Redesigning a minibinder against a protein-tyrosine-phosphatase

Target phosphatase: MNSAFRVLMVCTGNICRSPFAERLLHREFDYLAPGEFSVSSAGTHAVDGSPVQPEVLRLAAKRGIDMEGFTARSLEPSMIQEADLVLVMDRGHRRDVVMKAPKALRKTFTLREFARILPGVPPERSAAPAGRWHSLSALAPRYRNTPIGSAADDDVVDPVARSMKVYEQMDAQIISAIVSIVNWEARSG

Starting 90-residue binder: MSKEKKEAIKKLYEKAEVIFEEEILDFLNEENPDKPLSKKKEAKKLTKEALKEFKKEVEKVVKKDPNFDPKDLFDIFIDLLLQLLAELLK

Backbone model:
């Protein structure tokens, strides 16, 4: 019970991408395996207490995702250290996390990279969910296959100050990644 | 390329060499903590290979766009380090 698997989502402001990803994954994990996961988020350049952007609230409402009570918080090294897995929205966030906490290198992935490699990682059917995710976190680094210098291929688009179509692109990118994550856990059980 | 940019790249290579060696050594020590001297020699060898590859990738970026964003070079460094560690895990 005290060994819940801890996921930290990271973006810039903690008002668009990472709050959406956090609450979506939280809902799915809470449904699949209550008490086995803890999902949180922070921003590399957040203003503490800032509200989620209205466009994101609208997307969340369409999907039935509860954003009640969410406020932004600044990324601190202790949050990175406490996380079992760090999922960042783009390569710039990966750089920021690694600079704040170099020891987090091996547990830090862009969300879309992590989602892309999961189908190739064998499921572990005999462990409890938190336990198999600890094993997965240890195994996942060996499955990295992102080409050197392939900028933005695994990035979630930053929708801030952009059209609603860009927010919809962010939604699609995050949903696709979360589906891959959830599918891996569902097939392991 | 300006003298200032050449000096900045030189400093980046020096920093990259230190970080490559530290991360590779930490990885190798996790695998076999009983033999730290042989791990240091192996880490230095792998660091030289990684730095050589990093220099090749930096040169490609500089030739393609002389107005490159310096943050792109650090992202390439992280890409190479992660790729190296993935290969060592196999």
């Amino acid at each position: 019970m005290n060994s819940a698997f801890r996921v930290l989502m990271v973006c810039t402001g903690n008002i668009c991408r990472s709050p959406f990803a956090e609450r979506l994954l939280h809902r799915e994990f809470d449904y699949l395996a209550p008490g086995e996961f803890s999902v949180s988020s922070a921003g590399t350049h957040a203003v503490d207490g800032s509200p989620v952007q209205p466009e994101v609230l609208r997307l969340a409402a369409k999907r039935g995702i509860d954003m009640e009570g969410f406020t932004a918080r600044s990324l601190e090294p202790s949050m990175i250290q406490e996380a079992d897995l760090v999922l960042v929205m783009d390569r710039g966030h990966r750089r920021d996390v690694v600079m704040k906490a170099p020891k987090a290198l091996r547990k830090t992935f862009t969300l879309r990279e992590f989602a892309r490699i999961l189908p190739g990682v064998p499921p572990e059917r005999s462990a409890a969910p938190a336990g198999r995710w600890h094993s997965l976190s240890a195994l996942a680094p060996r499955y990295r296959n992102t080409p050197i210098g392939s900028a933005a291929d695994d990035d979630v688009v930053d929708p801030v100050a952009r059209s609603m179509k860009v927010y919809e692109q962010m939604d699609a990118q995050i949903i696709s990644a979360i589906v891959s994550i959830v599918n891996w856990e569902a097939r392991s059980g | 390329m300006s003298k200032e940019k050449k000096e900045a790249i030189k400093k980046l290579y020096e920093k990259a060499e230190v970080i490559f060696e530290e991360e590779i050594l930490d990885f190798l020590n996790e695998e076999n903590p009983d033999k730290p001297l042989s791990k240091k020699k192996e880490a230095k060898k792998l660091t030289k290979e990684a730095l050589k590859e990093f220099k090749k990738e930096v040169e490609k970026v500089v030739k393609k766009d002389p107005n490159f964003d310096p943050k792109d070079l650090f992202d390439i460094f992280i890409d190479l380090l992660l790729q190296l560690l993935a290969e060592l895990l196999k």

The site was rich in positive charge. It included the target's helical residues R94, R95, K103, R106 and R142 and loop residue R144, alongside nonpolar V98, M99, P102, L105 and P141. The binder met it mainly with helices 1 and 3. All structures and binding outcomes here were computed, not measured. Edited residues belong to the binder, and their contact partners to the target.

1. D75->S + L82->I + L89->S. D75 had a salt bridge to R95 and a backbone hydrogen bond with R94, L82 lay against R94, L105 and R144, and L89 against P141 and R142. Predicted affinity declined sharply. No reliable binding pose emerged, and the cause could not be assigned to one edit.

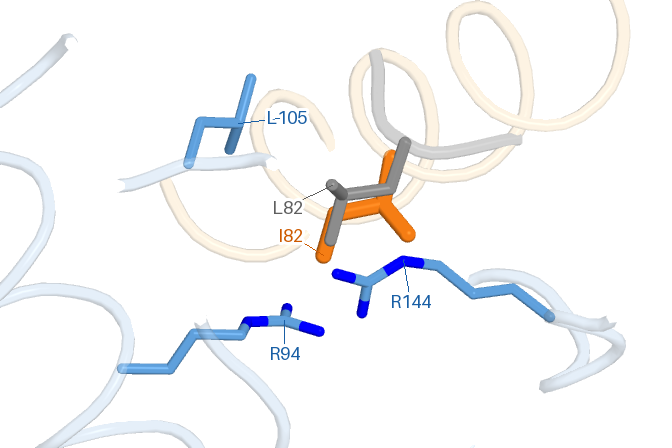
L82->I overlaid on the earlier pose near R94, L105 and R144, with the old side chain gray, the new one orange and target residues blue. Dashes in these pictures mark polar contacts in a single prediction; the text follows the consensus of the predictions, so the two can differ.

2. E23->F + F74->Y + D79->Q. E23 grazed P102 and L105, and F74 rested on R95 and M99. D79 formed salt bridges with R91 and R94, touched I148 and hydrogen-bonded to G149's backbone. The predicted effect on binding was negative. The pose shifted: F23 met L105 and Y74 kept the old partners, but Q79 only brushed R94. Removing an acid beside arginines plausibly hurt.

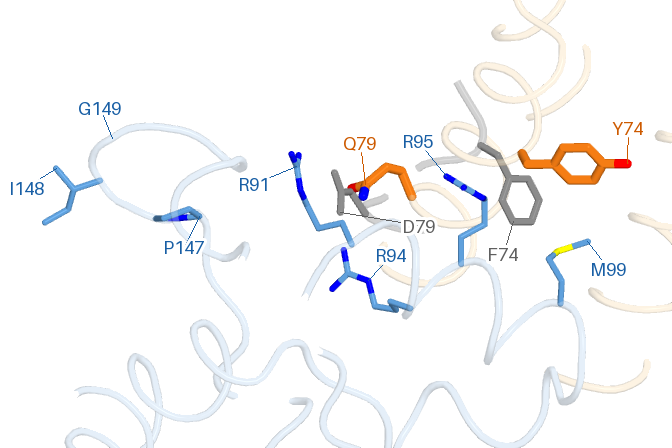
D79->Q and F74->Y near R91, R94, R95 and M99.

3. E30->Y + I78->V + A86->R. E30 paired with R106, I78 leaned on R94 and R95, and A86 skimmed P141, R142 and R144. Affinity probably sank far below the best design so far, with no dependable pose. Losing an acid and adding arginine may both have been unwelcome on this positive surface.

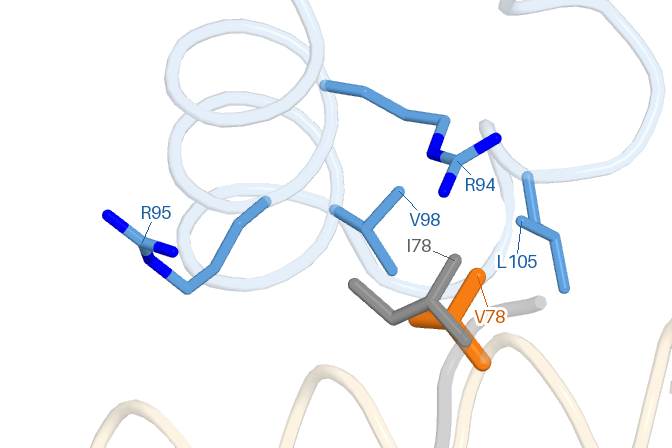
I78->V near R94, R95, V98 and L105.

4. D75->E + D79->N + L80->N. The aspartates engaged R91, R94 and R95, while L80 touched I148. Computed affinity dropped steeply, and the binder could not be placed with confidence. Asparagine resembles aspartate in shape but lacks its charge, so position 79 was again a suspect.

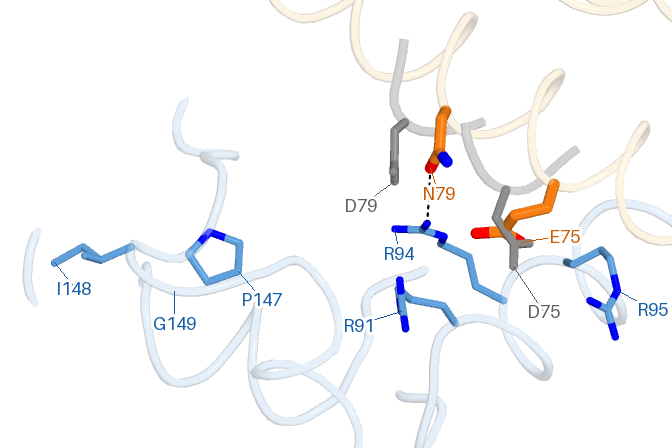
D79->N and D75->E near R91, R94, R95 and I148.

5. D26->Q + E30->W + I78->Q. D26 and E30 formed salt bridges with K103 and R106, and I78 contacted R94 and R95. The modelled effect on binding was strongly negative, leaving the pose uncertain. Helix 1 had surrendered acids facing basic residues, a likely cost, though the polar replacement at 78 may also have mattered.

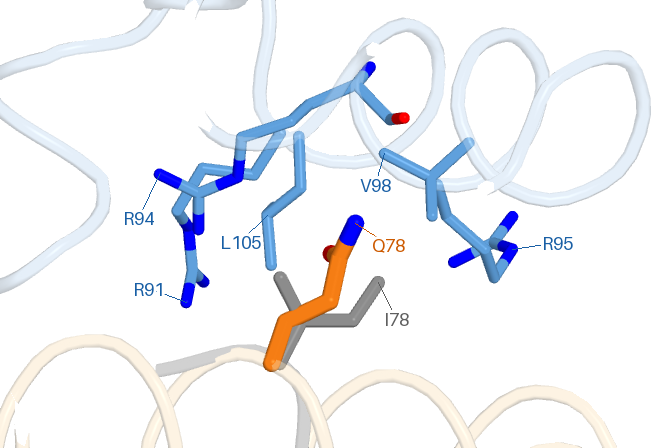
I78->Q near R94, R95, V98 and L105.

6. D26->Q + D79->N + L82->F. D26 paired with K103, D79 with R91 and R94, and L82 sat among R94, L105 and R144. Predicted affinity fell far below the best design so far. No convincing complex formed, perhaps because lost charges were compounded by a ring that fitted leucine's space poorly.

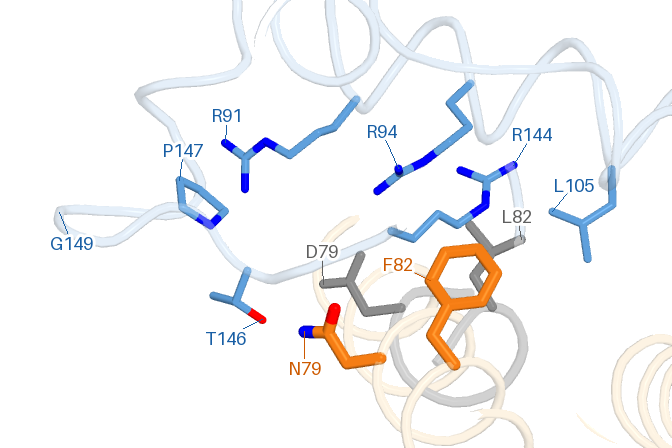
D79->N and L82->F near R91, R94, L105 and R144.

7. D26->N + L85->I + A86->L. D26 bridged to K103, L85 lay against R106, and A86 lightly touched P141, R142 and R144. Expected affinity declined greatly, with no trustworthy pose. Lost charge at 26, altered branching at 85 and extra bulk at 86 were all possible causes.

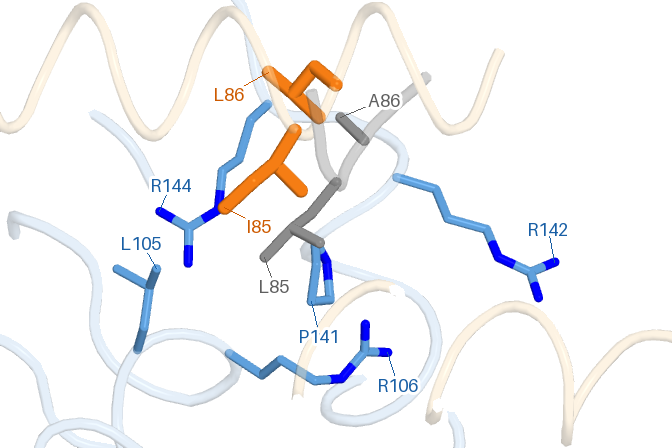
A86->L and L85->I near L105, R106, P141 and R142.

8. F74->Q + D75->S + I78->V. F74 rested on R95 and M99, D75 bonded with R94 and R95, and I78 touched both arginines. The predicted effect on binding was positive, and all three edits were kept. Q74 retained the old partners, S75 hydrogen-bonded to R95, and V78 nestled against R95, V98 and M99. The pose shifted, bringing binder K15, I19 and E23 to M99, P102 and K103, respectively, while D79 left R91 and I148. Smaller side chains may have let the binder settle differently. D75->S and I78->V had both appeared in poor variants, so their setting evidently mattered.

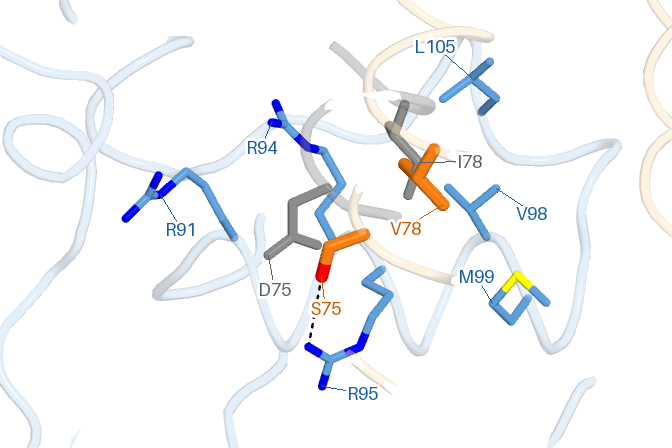
I78->V and D75->S near R94, R95, V98 and M99.

9. E22->K + K71->E + Q74->Y. E22 brushed K103, and Q74 contacted R95 and M99. K71 lay against the like-charged R95 but also formed a salt bridge with D96. Affinity probably sank well below the best design so far, and no pose was credible. The charge reversals could have set K22 against K103 and E71 against D96, outweighing any attraction to R95.

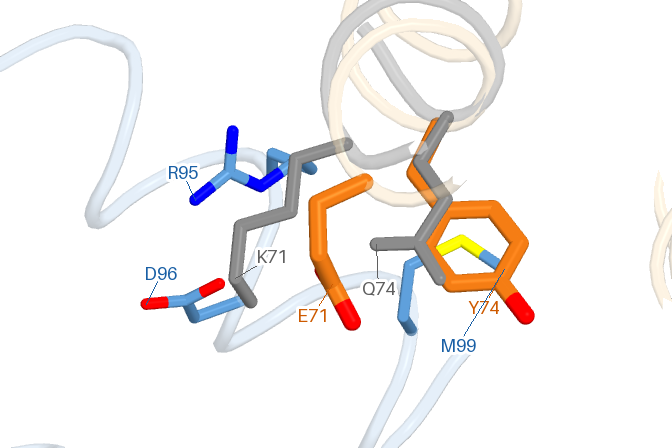
Q74->Y and K71->E near R95, D96 and M99.

10. E31->D + Q74->I + L82->I. E31 paired with R142, Q74 touched R95 and M99, and L82 met R94, L105 and R144. Modelled affinity declined sharply, without a settled pose. L82->I had now featured in two poor variants. Isoleucine branches nearer the backbone than leucine and may have filled that space badly.

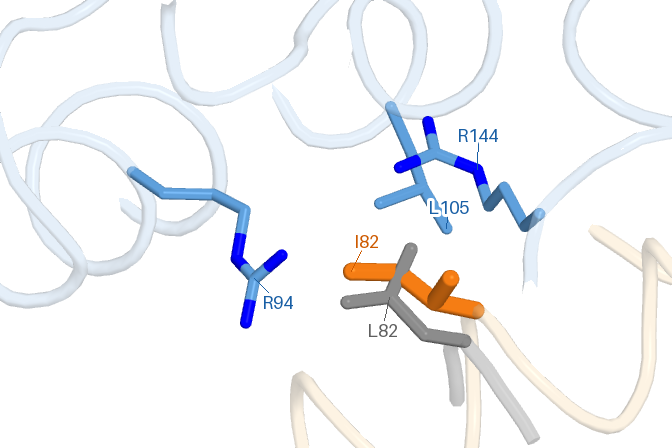
L82->I near R94, L105 and R144.

11. L12->H + E30->Y + S75->G. L12 grazed M99, E30 bridged to R106, and S75 hydrogen-bonded to R95. The computed effect on binding was heavily negative, and the placement was unreliable. Beyond the loss of E30's charge, glycine offered no hydroxyl for R95 and may have loosened helix 3.

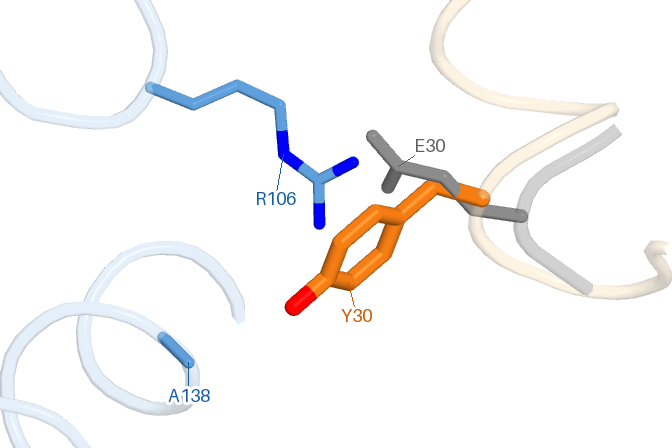
E30->Y overlaid on the earlier pose near R106 and A138.

12. K15->R + L81->Y + L82->N. K15 lay along M99 and hydrogen-bonded to its backbone. Both leucines touched L105, and L82 also reached R94 and R144. Predicted affinity ended far below the best design so far, with no clear pose. A large ring and a polar amide probably suited nonpolar L105 poorly.

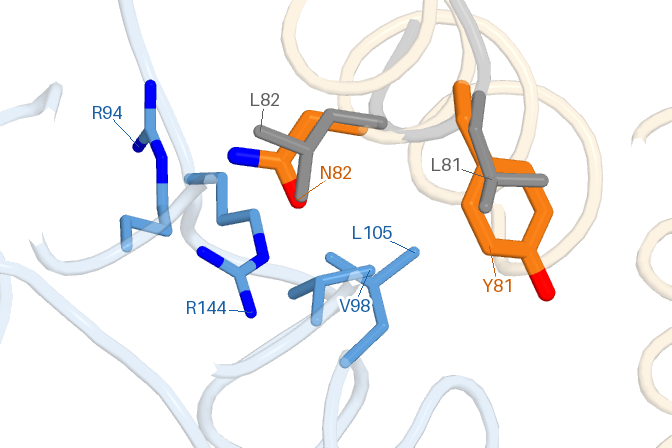
L82->N and L81->Y near R94, V98, L105 and R144.

13. F27->I. F27 made only glancing contact with R106. Predicted affinity improved, and the edit was carried forward. I27 touched R106 just as lightly, so although this gain belonged to a single edit, the contacts did not explain it.

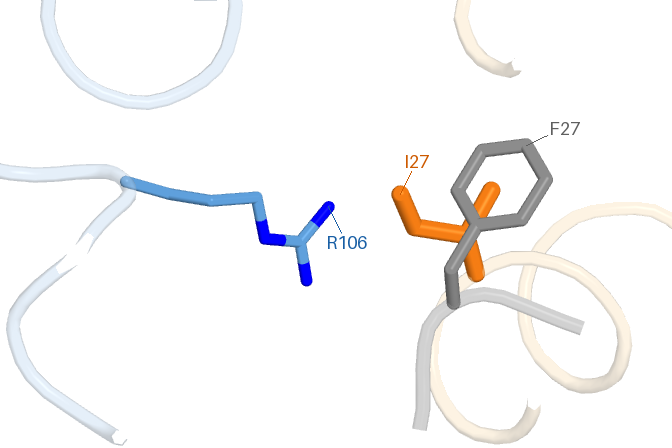
F27->I beside R106.

14. E23->D + L81->A + K90->R. E23 formed a salt bridge with K103, L81 rested on L105, and K90 had no consistent partner. The expected effect on binding was positive, and the set was retained. D23 still touched K103 without the salt bridge, and A81 still met L105. R90 lay against R142 and hydrogen-bonded to the backbones of R142 and R144. Binder I24 also reached L105, while E31 and L85 engaged R106. Arginine's multiple hydrogen-bond donors and the room freed at 81 could each have helped.

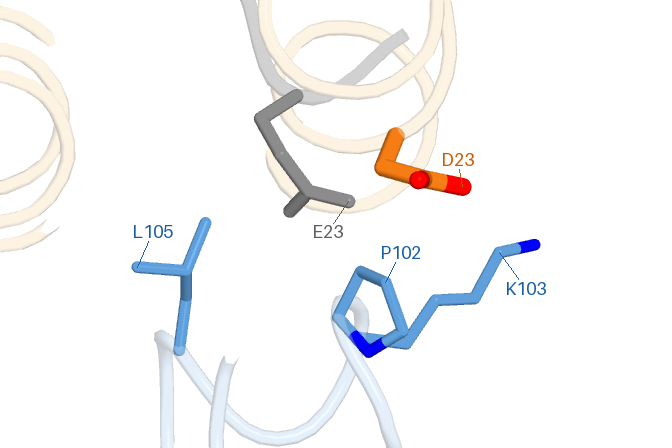
E23->D near P102, K103 and L105.

15. E31->D + F77->L + A86->S. E31 now paired with R106, F77 lay on M99, and A86 skimmed P141, R142 and R144. Affinity probably rose above the best design so far, and these edits stayed. D31 bridged to R142, L77 only brushed M99, and S86 hydrogen-bonded to P141's backbone, while binder I27 gained L105. Serine may have helped by adding a bond with little bulk. E31->D was evidently tolerable here, despite its part in variant 10.

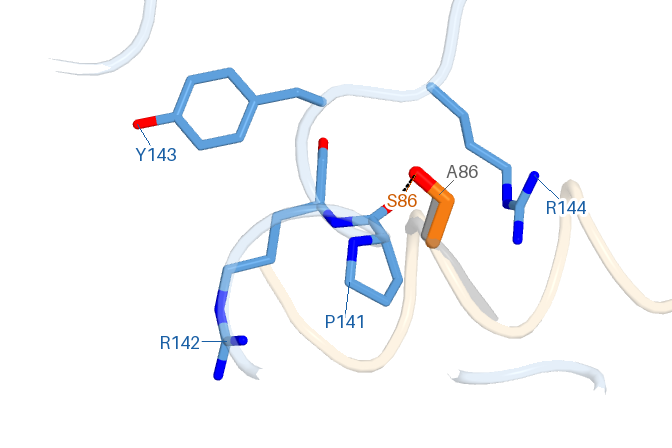
A86->S near P141, R142, Y143 and R144.

16. L12->S + S86->F + R90->E. L12 grazed M99, S86 bonded to P141's backbone, and R90 to the backbones of R142 and R144. Computed affinity declined steeply, and no pose was dependable. Neither phenylalanine nor glutamate could donate those side-chain hydrogen bonds, which likely mattered more than adding negative charge.

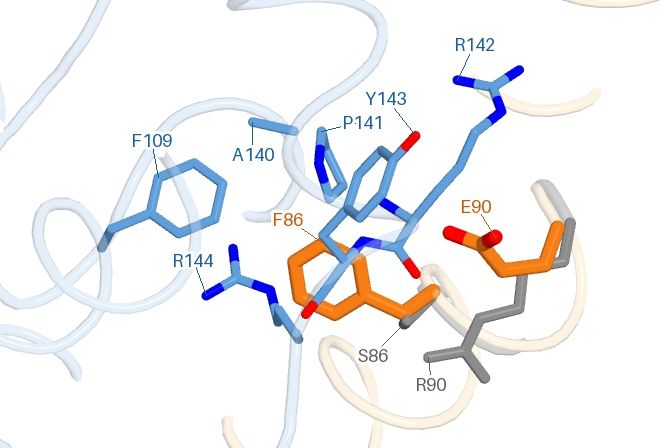
S86->F and R90->E overlaid on the earlier pose near P141, R142 and R144.

17. E14->K + V58->A + L89->S. E14 and V58 had no lasting target contacts, while L89 lay against P141 and R142 and made a backbone hydrogen bond with R142. The predicted effect on binding was about neutral, and the edits were not adopted. K14 and A58 stayed uninvolved, S89 kept only the backbone bond, and D31 switched from R142 to R106. Leucine's side chain thus seemed dispensable here.

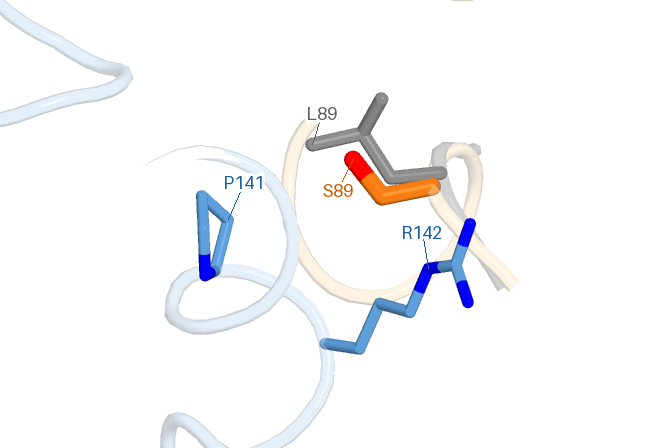
L89->S near P141 and R142.

18. A81->Y + L82->F + L85->I. All three old residues touched L105, with L82 also meeting R94 and R144, and L85 meeting R106. Affinity probably sank far below the best design so far, with no reliable pose. The adjacent rings may have crowded L105. Each edit had also appeared in an earlier poor variant, though never alone.

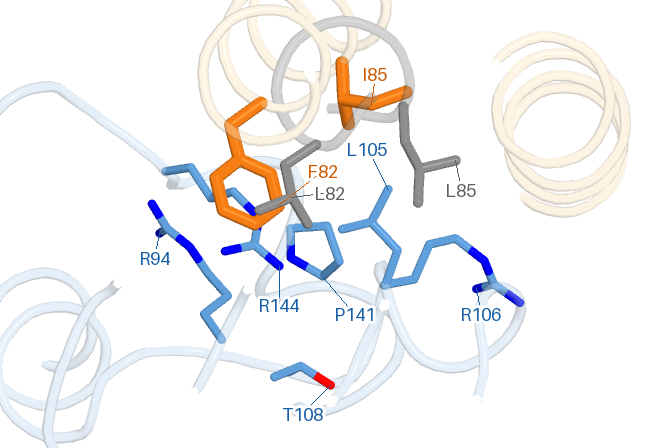
L82->F and L85->I near R94, L105, R106 and R144.

Variant 15 was the best overall, combining the edits of variants 8, 13, 14 and 15. It was predicted to bind far better than the start, with a confidently modelled interface.

Final sequence: MSKEKKEAIKKLYEKAEVIFEEDILDILNEDNPDKPLSKKKEAKKLTKEALKEFKKEVEKVVKKDPNFDPKDLQSILVDLALQLLSELLR

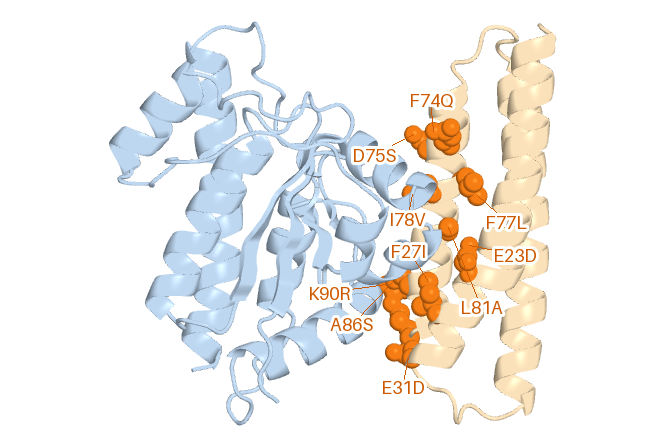
The final complex, with the target pale blue, the binder pale orange and side chains that differ from the start as orange spheres.

For this target, the predictions favored a compact nonpolar center: binder V78 against R95, V98 and M99, and I24, I27, A81, L82 and L85 around L105. Around it they favored acids at binder positions 26, 31 and 79, facing K103, R142 or R106, and R94, with K71 paired to D96. Small hydroxyl side chains suited 75 and 86, glutamine suited 74, and K15 and R90 supplied hydrogen bonds to the target's backbone.

They argued against replacing L82 or L85, neutralizing D26, E30 or D79, and putting large side chains at 81 or 86. Only F27->I was tested alone, so the other preferences were inferences from combined edits.